Target, bis(5'-nucleosyl)-tetraphosphatase [asymmetrical]: MPTEKSVGAIIYNRGKYLLLHYPQGHWGFPKGHIEKGETHMQTLRREVEEETGLVDLFQVKGFKEVIHYFFRKQGKIVYKEVTYYLFENNETKVTLSDEHDGFDWLPFHEAMARLTFQNAKEVLRKANAFIEESKKV

Starting antibody Fv: VH: EVQLVQSGAEVKKPGASVKVSCKASGYTFTSYSMHWVRQAPGQGLEWIGGIIVFLGKPIYRRKFQGRVTMTADTSTSTVYMELSSLRSEDTAVYYCARAKNGTFDYWGQGTLVTVSS VL: DVQVTQSPSSLSASVGDRVTITCRSSQSLTDDDGNNYLSWYLHKPGKAPQLLIYEGSNLYSGVPDRFSGSGSGTDFTLTISSLQPEDFATYYCMQTKVRPRTFGQGTKVEIK

This is the structural model for those sequences.
Amino acid sequence: MPTEKSVGAIIYNRGKYLLLHYPQGHWGFPKGHIEKGETHMQTLRREVEEETGLVDLFQVKGFKEVIHYFFRKQGKIVYKEVTYYLFENNETKVTLSDEHDGFDWLPFHEAMARLTFQNAKEVLRKANAFIEESKKV
Amino acid sequence: EVQLVQSGAEVKKPGASVKVSCKASGYTFTSYSMHWVRQAPGQGLEWIGGIIVFLGKPIYRRKFQGRVTMTADTSTSTVYMELSSLRSEDTAVYYCARAKNGTFDYWGQGTLVTVSS
Amino acid sequence: DVQVTQSPSSLSASVGDRVTITCRSSQSLTDDDGNNYLSWYLHKPGKAPQLLIYEGSNLYSGVPDRFSGSGSGTDFTLTISSLQPEDFATYYCMQTKVRPRTFGQGTKVEIK
């Protein structure tokens, strides 16, 4: 059974999350395939910079969420795995690649409403809960 | 309930412009894009373009680039499509359609635009 | 532009028949995450189009379960398990993976 692996970044800045608008009409997080020889962090920094121009990403340690599912591709069942990490960012200036046609920084409830796919919503809920728990110290 | 109500039918001469409105109600206007699709007599459906309402960013099919302008007025929850330099082949029913994730789940009633000399 | 071609262009059928309409794309409409960017619409003269199926196989809310969608990649199918009198219409597929958005040419389903 073929396996495909990607990594995604949840980027948080002062109470807001970065969402990207894709030409297909959906809202989601920056995400990309792991290339041969890359670590997850190498992939994420490359993909996020390529997609958004953001480079000042500070990983929020302790957050890692893995989403896995099956889908059919050309008659074959594919196992897909996406690992999400959480980052803080100090800048809000985004320079989109040609692959995206918009972005927005949204507080949690608005980001939940804006996200298209249920698995992205589930990951955001967990990321927000993680951030809220860290504030209670 | 979601409703998209379009302006009434128009008769135009070649070379003129037409501006069709689409007033939305029953949902958060800025959470969806609005698209325009037309059907000429005896023809199939043709996508003209759309506007990502939250961003105020129109996206036009190449064929219409330079002749079409799409705008949104968030204060009235209304999207406009203006088509200029009209030709007889622009005779069609024009639909606005709400999109989430690219899929058109609600449509306006249609506006017939007739271009004749 | 991504070309989508429906088959057949028209058909005649009786109430109760099983009807199958196919949509073939010039390139894959499935992305690396398994999302299918293909939807199906019903259109009757003098009325607005109606969404039936989204994302290849998901039944839109309020659409009768005699309608179903299947497929991935370049080949997608709309099936009506038992044709009803209100189902005589023209059916369109639409792809949204690549701009511009493109419709199939339509399939007219007529009473036999």

The target site includes a stretch from His21 to Trp27, a basic patch of Lys31, Lys73 and Lys80, a strand carrying Asp101 and Asp104, and the region around Arg114 and Thr116. Residues are numbered sequentially along each chain, not by an antibody scheme. All structures and outcomes here are computed, not measured. Each trial is compared with the parent sequence, the best design up to that point.

Trial 1. Does the light-chain D32I variant bind the target more tightly than the parent sequence does?

Prediction: No, far less tightly. In CDR-L1, Asp32 rests against target His33 and hydrogen-bonds through its backbone to target Lys80. Isoleucine removes a negative charge close to target Glu4, yet the complex can no longer be modelled reliably. Its branched, nonpolar side chain may suit this polar loop poorly. Asp32 stays.

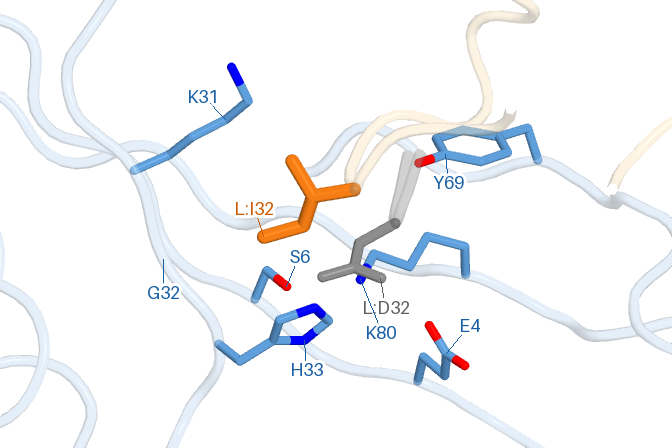
Light-chain D32I near target Glu4, His33 and Lys80, with the old side chain gray, the new one orange and target residues blue. In every panel, a dashed line is a polar contact in that particular model; the text counts only contacts that most of the models share.

Trial 2. Any binding penalty from light-chain T96N?

Prediction: None; it's a bonus. Thr96 in CDR-L3 only grazes target Gln24, whereas asparagine hydrogen-bonds to that residue's backbone, probably because its amide reaches farther. Heavy-chain Gly102 gains a backbone hydrogen bond with target Gly25. At target Asp101, heavy-chain Ile52 gains packing while heavy-chain Lys57 loses a hydrogen bond. The edit is carried forward.

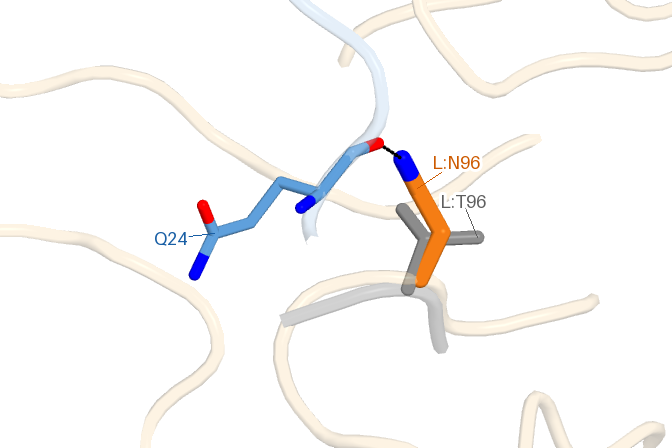
Light-chain T96N beside target Gln24.

Trial 3. Does heavy-chain K57M weaken binding?

Prediction: Yes, it does. Lys57 in CDR-H2 makes only slight contact with target Asp101, and methionine packs against it more fully. That packing probably cannot repay the loss of a positive charge near a carboxylate. Lysine stays.

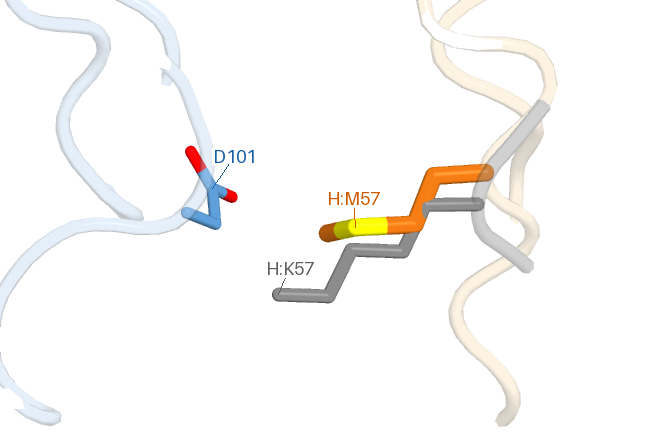
Heavy-chain K57M beside target Asp101.

Trial 4. Does the heavy-chain N101D variant bind more tightly than the parent sequence?

Prediction: No, about as tightly. Asn101 in CDR-H3 packs against target Thr116 and hydrogen-bonds to it. Aspartate, nearly identical in shape, does both as well. The edit is not adopted.

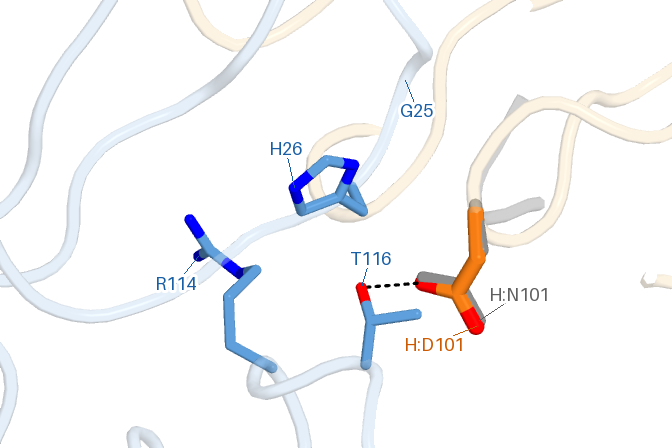
Heavy-chain N101D with target Gly25, Arg114 and Thr116.

Trial 5. Any binding penalty from heavy-chain G102S with light-chain N96L?

Prediction: Yes, a large penalty. Heavy-chain Gly102 and light-chain Asn96 hydrogen-bond to the backbone of target Gly25 and Gln24, respectively, and the variant has no dependable binding pose. Leucine lacks the bonding amide, and serine may crowd a close backbone approach, but their effects cannot be separated. Both are dropped.

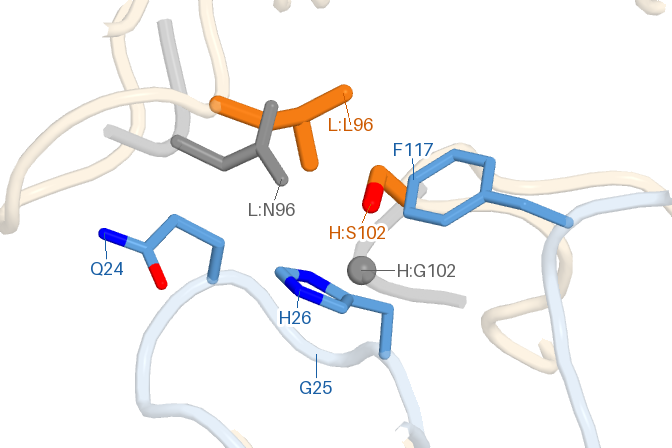
Heavy-chain G102S and light-chain N96L around target Gln24, Gly25 and His26.

Trial 6. Does heavy-chain N101Y weaken binding?

Prediction: Yes, severely. Asparagine fits against target Thr116, but with tyrosine the antibody cannot be placed with confidence. Since aspartate is tolerated here, the bulky ring is the likely problem. The parent sequence stands.

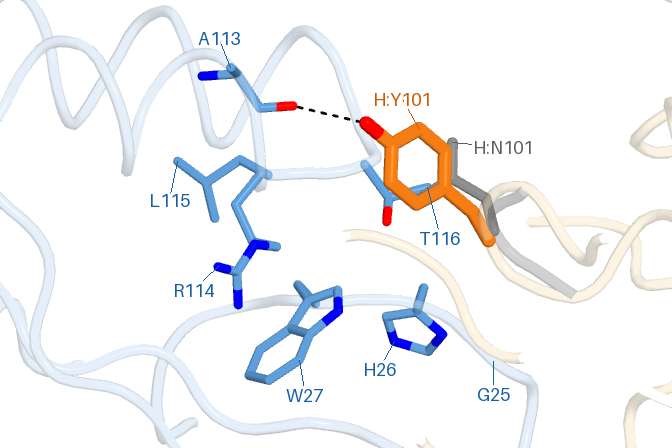
Heavy-chain N101Y among target Gly25, Trp27, Arg114 and Thr116.

Trial 7. Does the variant with light-chain D32V and R101Y bind more tightly than the parent sequence?

Prediction: No, far less tightly. Light-chain Asp32 has a salt bridge to target Lys73 and a backbone hydrogen bond to target Lys80; valine instead contacts target His33 and Tyr69. In CDR-L3, tyrosine replaces the glancing contacts of Arg101 with a hydrogen bond to the backbone of target Pro23. Meanwhile, light-chain Asp33 loses its bridge to target Lys80, and heavy-chain Gly102 its bond to target Gly25. Lost charge pairing plausibly contributes, though neither edit is isolated. Neither is kept.

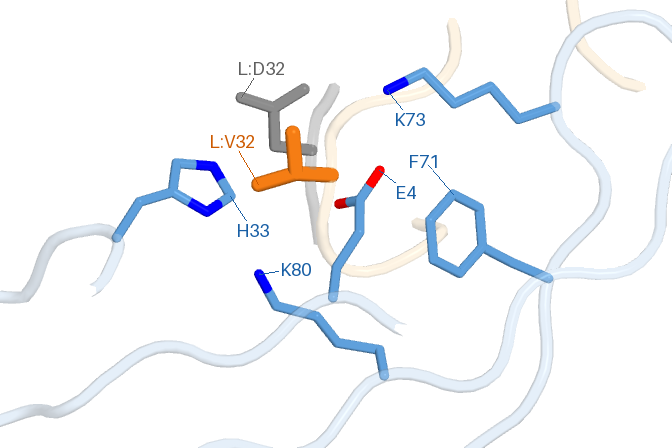
Light-chain D32V near target His33, Lys73 and Lys80.

Trial 8. Any binding penalty from heavy-chain F54P with heavy-chain N101D?

Prediction: None; the pair is a bonus. In CDR-H2, Phe54 lies against target Asp104, whereas proline lies against target Arg114. Nearby, heavy-chain Leu55 gains packing with target Trp27, and heavy-chain Lys57 regains its hydrogen bond to the backbone of target Asp101. The new heavy-chain Asp101 still touches target Thr116, without the hydrogen bond. N101D alone makes little difference, which suggests that proline reseats the loop, possibly with help from the aspartate. Both edits are carried forward.

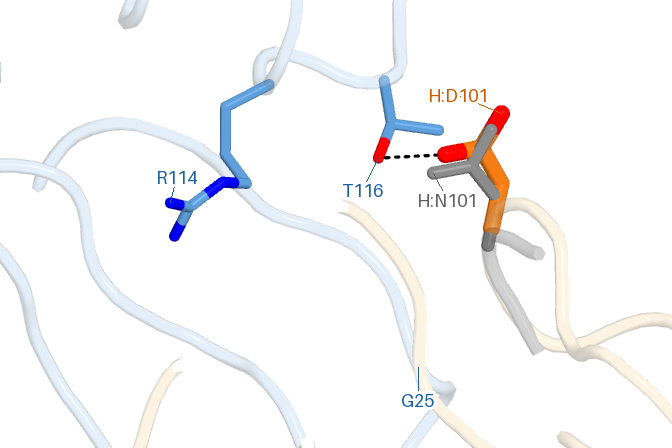
Heavy-chain N101D beside target Gly25, Arg114 and Thr116.

Trial 9. Do heavy-chain S33T and light-chain G34S together weaken binding?

Prediction: Yes, they do. In CDR-H1, threonine skims target His21 just as serine does. In CDR-L1, serine packs against target Phe71, which glycine hardly reaches. However, light-chain Asp33 loses its hydrogen bond to target Tyr69, and light-chain packing against target His26 and Pro23 disappears. The loop may need glycine's flexibility, but either edit could be responsible. Both are discarded.

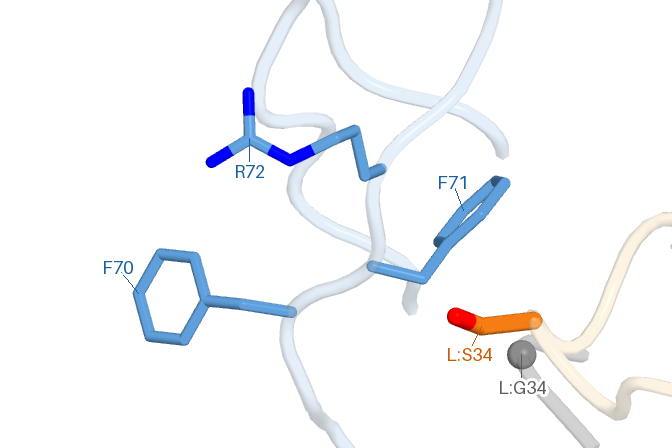
Light-chain G34S near target Phe70, Phe71 and Arg72.

Trial 10. Does the light-chain K97Y variant bind more tightly than the parent sequence?

Prediction: No, about as tightly. This CDR-L3 position hydrogen-bonds to target Gln24 through its backbone, which may explain why the side chain can change. Tyrosine keeps the bond and adds packing against the same residue, to no evident benefit. Lysine stays.

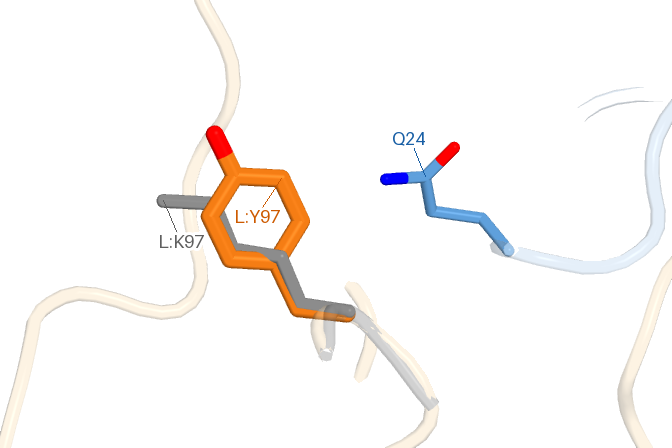
Light-chain K97Y beside target Gln24.

Trial 11. Any binding penalty from heavy-chain P54Y with light-chain D31T?

Prediction: Yes, a steep penalty. Heavy-chain Pro54 packs against target Arg114, while light-chain Asp31 just brushes target Phe71. The variant yields no trustworthy pose. Losing proline's rigidity or a negative charge in CDR-L1 could matter, but the contacts do not settle the cause. Neither edit is kept.

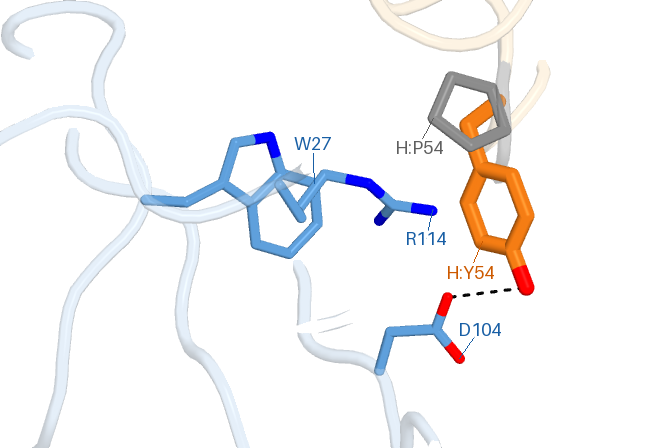
Heavy-chain P54Y with target Trp27, Asp104 and Arg114.

Trial 12. Does light-chain D32M weaken binding?

Prediction: Yes, it does. Methionine preserves the packing against target His33 and the backbone hydrogen bond to target Lys80, but gives up the salt bridge to target Lys73. That bridge appears to be worth more than relief from repulsion by target Glu4. Aspartate stays.

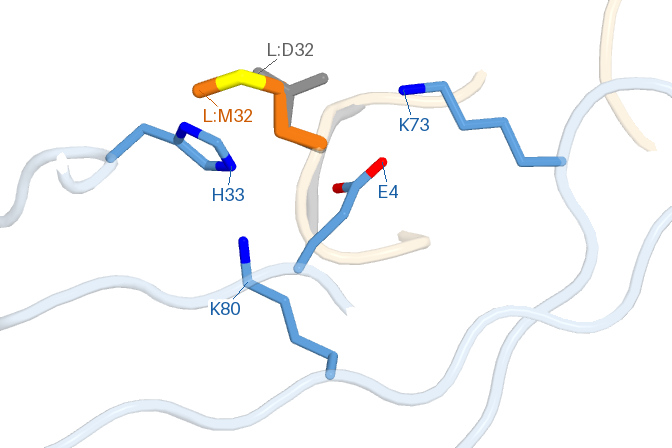
Light-chain D32M among target Glu4, His33, Lys73 and Lys80.

Trial 13. Does the variant with light-chain D33I and R99F bind more tightly than the parent sequence?

Prediction: No, far less tightly. Light-chain Asp33 forms salt bridges with target Lys31 and Lys80, while light-chain Arg99 pairs with target Asp101 and leans on target Pro23. Neither replacement can pair with a charge, which may explain why no convincing complex emerges. Each edit's share is unknown, and both are dropped.

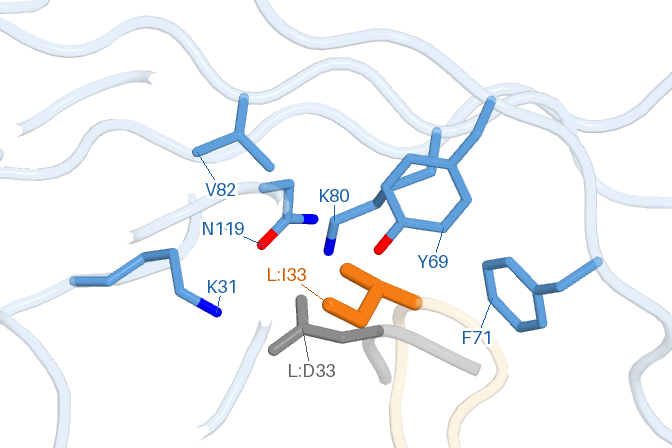
Light-chain D33I, laid onto the parent's pose, near target Lys31, Tyr69 and Lys80.

Trial 14. Any binding penalty from light-chain D33F alone?

Prediction: Yes, a large penalty. Even with light-chain Arg99 intact, the binding pose becomes uncertain. A small carboxylate between target Lys31 and Lys80 can satisfy both charges, whereas a phenyl ring satisfies neither and may crowd them. Aspartate stays.

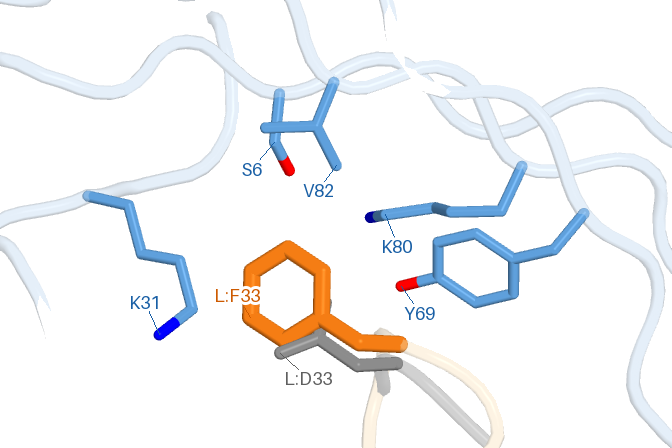
Light-chain D33F with target Lys31, Tyr69 and Lys80.

Trial 15. Does heavy-chain T30S weaken binding?

Prediction: No, binding looks unaffected. Thr30 in CDR-H1 scarcely reaches target Arg114, and serine makes no consistent contact. The missing methyl group seems to matter little at this edge of the interface. The parent sequence stands.

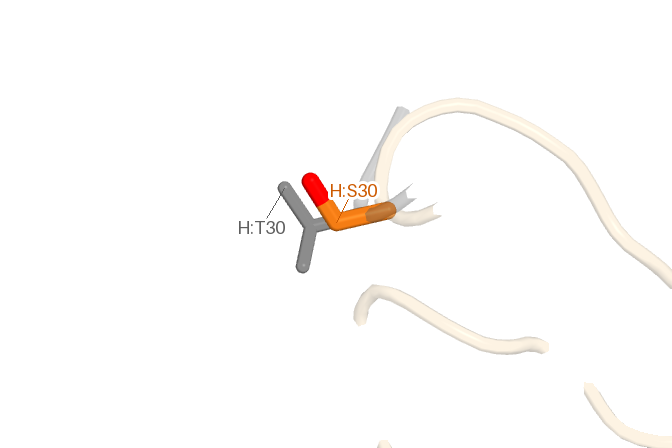
Heavy-chain T30S, with no target residue close enough to be drawn.

Trial 16. Does the variant with light-chain T30P and R99N bind more tightly than the parent sequence?

Prediction: No, far less tightly. Light-chain Thr30 has only marginal contact with target Arg72, while light-chain Arg99 bridges to target Asp101. The variant cannot be positioned reliably. Asparagine is shorter than arginine and uncharged, and proline may distort CDR-L1, so either could be at fault. Neither is kept.

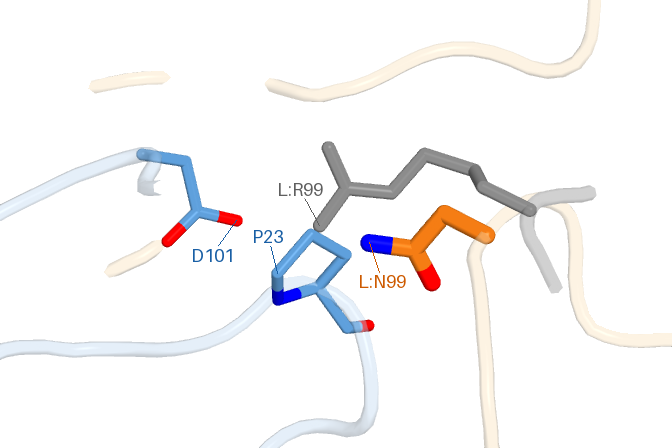
Light-chain R99N, laid onto the parent's pose, beside target Pro23 and Asp101.

Trial 17. Any binding penalty from heavy-chain S33D?

Prediction: None; it's a bonus. Ser33 in CDR-H1 only grazes target His21, but aspartate hydrogen-bonds to it, and heavy-chain Ile52 regains packing against target Asp101. The carboxylate probably supplies an acceptor at a distance that serine and threonine cannot span. The edit is carried forward.

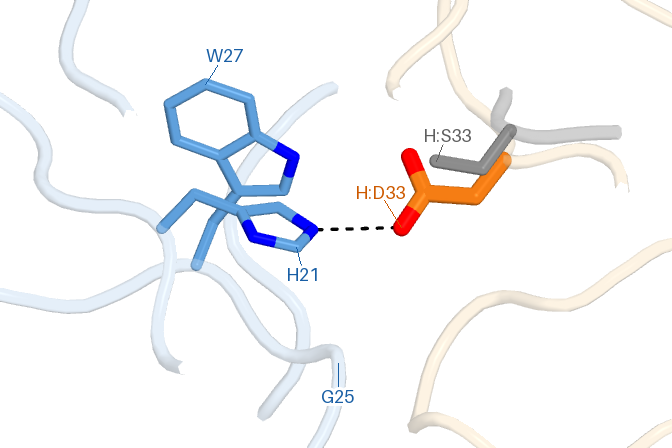
Heavy-chain S33D near target His21, Gly25 and Trp27.

The best design in the series combines heavy-chain S33D, F54P and N101D with light-chain T96N. Its interface is modelled with confidence, and it is predicted to bind far better than the starting antibody.

Final sequence: VH: EVQLVQSGAEVKKPGASVKVSCKASGYTFTSYDMHWVRQAPGQGLEWIGGIIVPLGKPIYRRKFQGRVTMTADTSTSTVYMELSSLRSEDTAVYYCARAKDGTFDYWGQGTLVTVSS VL: DVQVTQSPSSLSASVGDRVTITCRSSQSLTDDDGNNYLSWYLHKPGKAPQLLIYEGSNLYSGVPDRFSGSGSGTDFTLTISSLQPEDFATYYCMQNKVRPRTFGQGTKVEIK

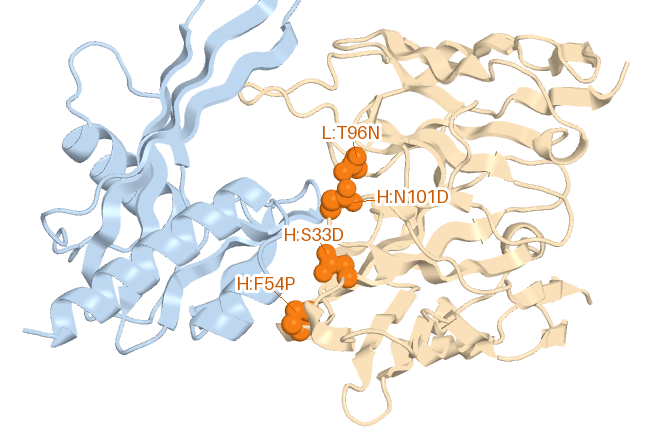
The whole final complex, with the target pale blue, the antibody pale orange and side chains that differ from the start as orange spheres.

Against this target, the predictions favor matched charges. Light-chain Asp32 and Asp33 face target Lys73, Lys31 and Lys80, while light-chain Arg99 and heavy-chain Lys57 meet target Asp101, although the evidence for Arg99 comes only from paired edits. They also favor short polar side chains with enough reach to hydrogen-bond: light-chain Asn96 to the backbone of target Gln24, and heavy-chain Asp33 to target His21.

Near target Arg114 and Thr116, compact residues fare best, with proline at heavy-chain position 54 alongside aspartate at 101. Heavy-chain position 30 and light-chain position 97 tolerate the replacements tried. The predictions argue against hydrophobic substitutes for the charged contacts, a large ring at heavy-chain position 101 and, less certainly, replacing heavy-chain Gly102 or light-chain Gly34. Extra packing alone is not expected to tighten binding, especially when it costs a complementary charge.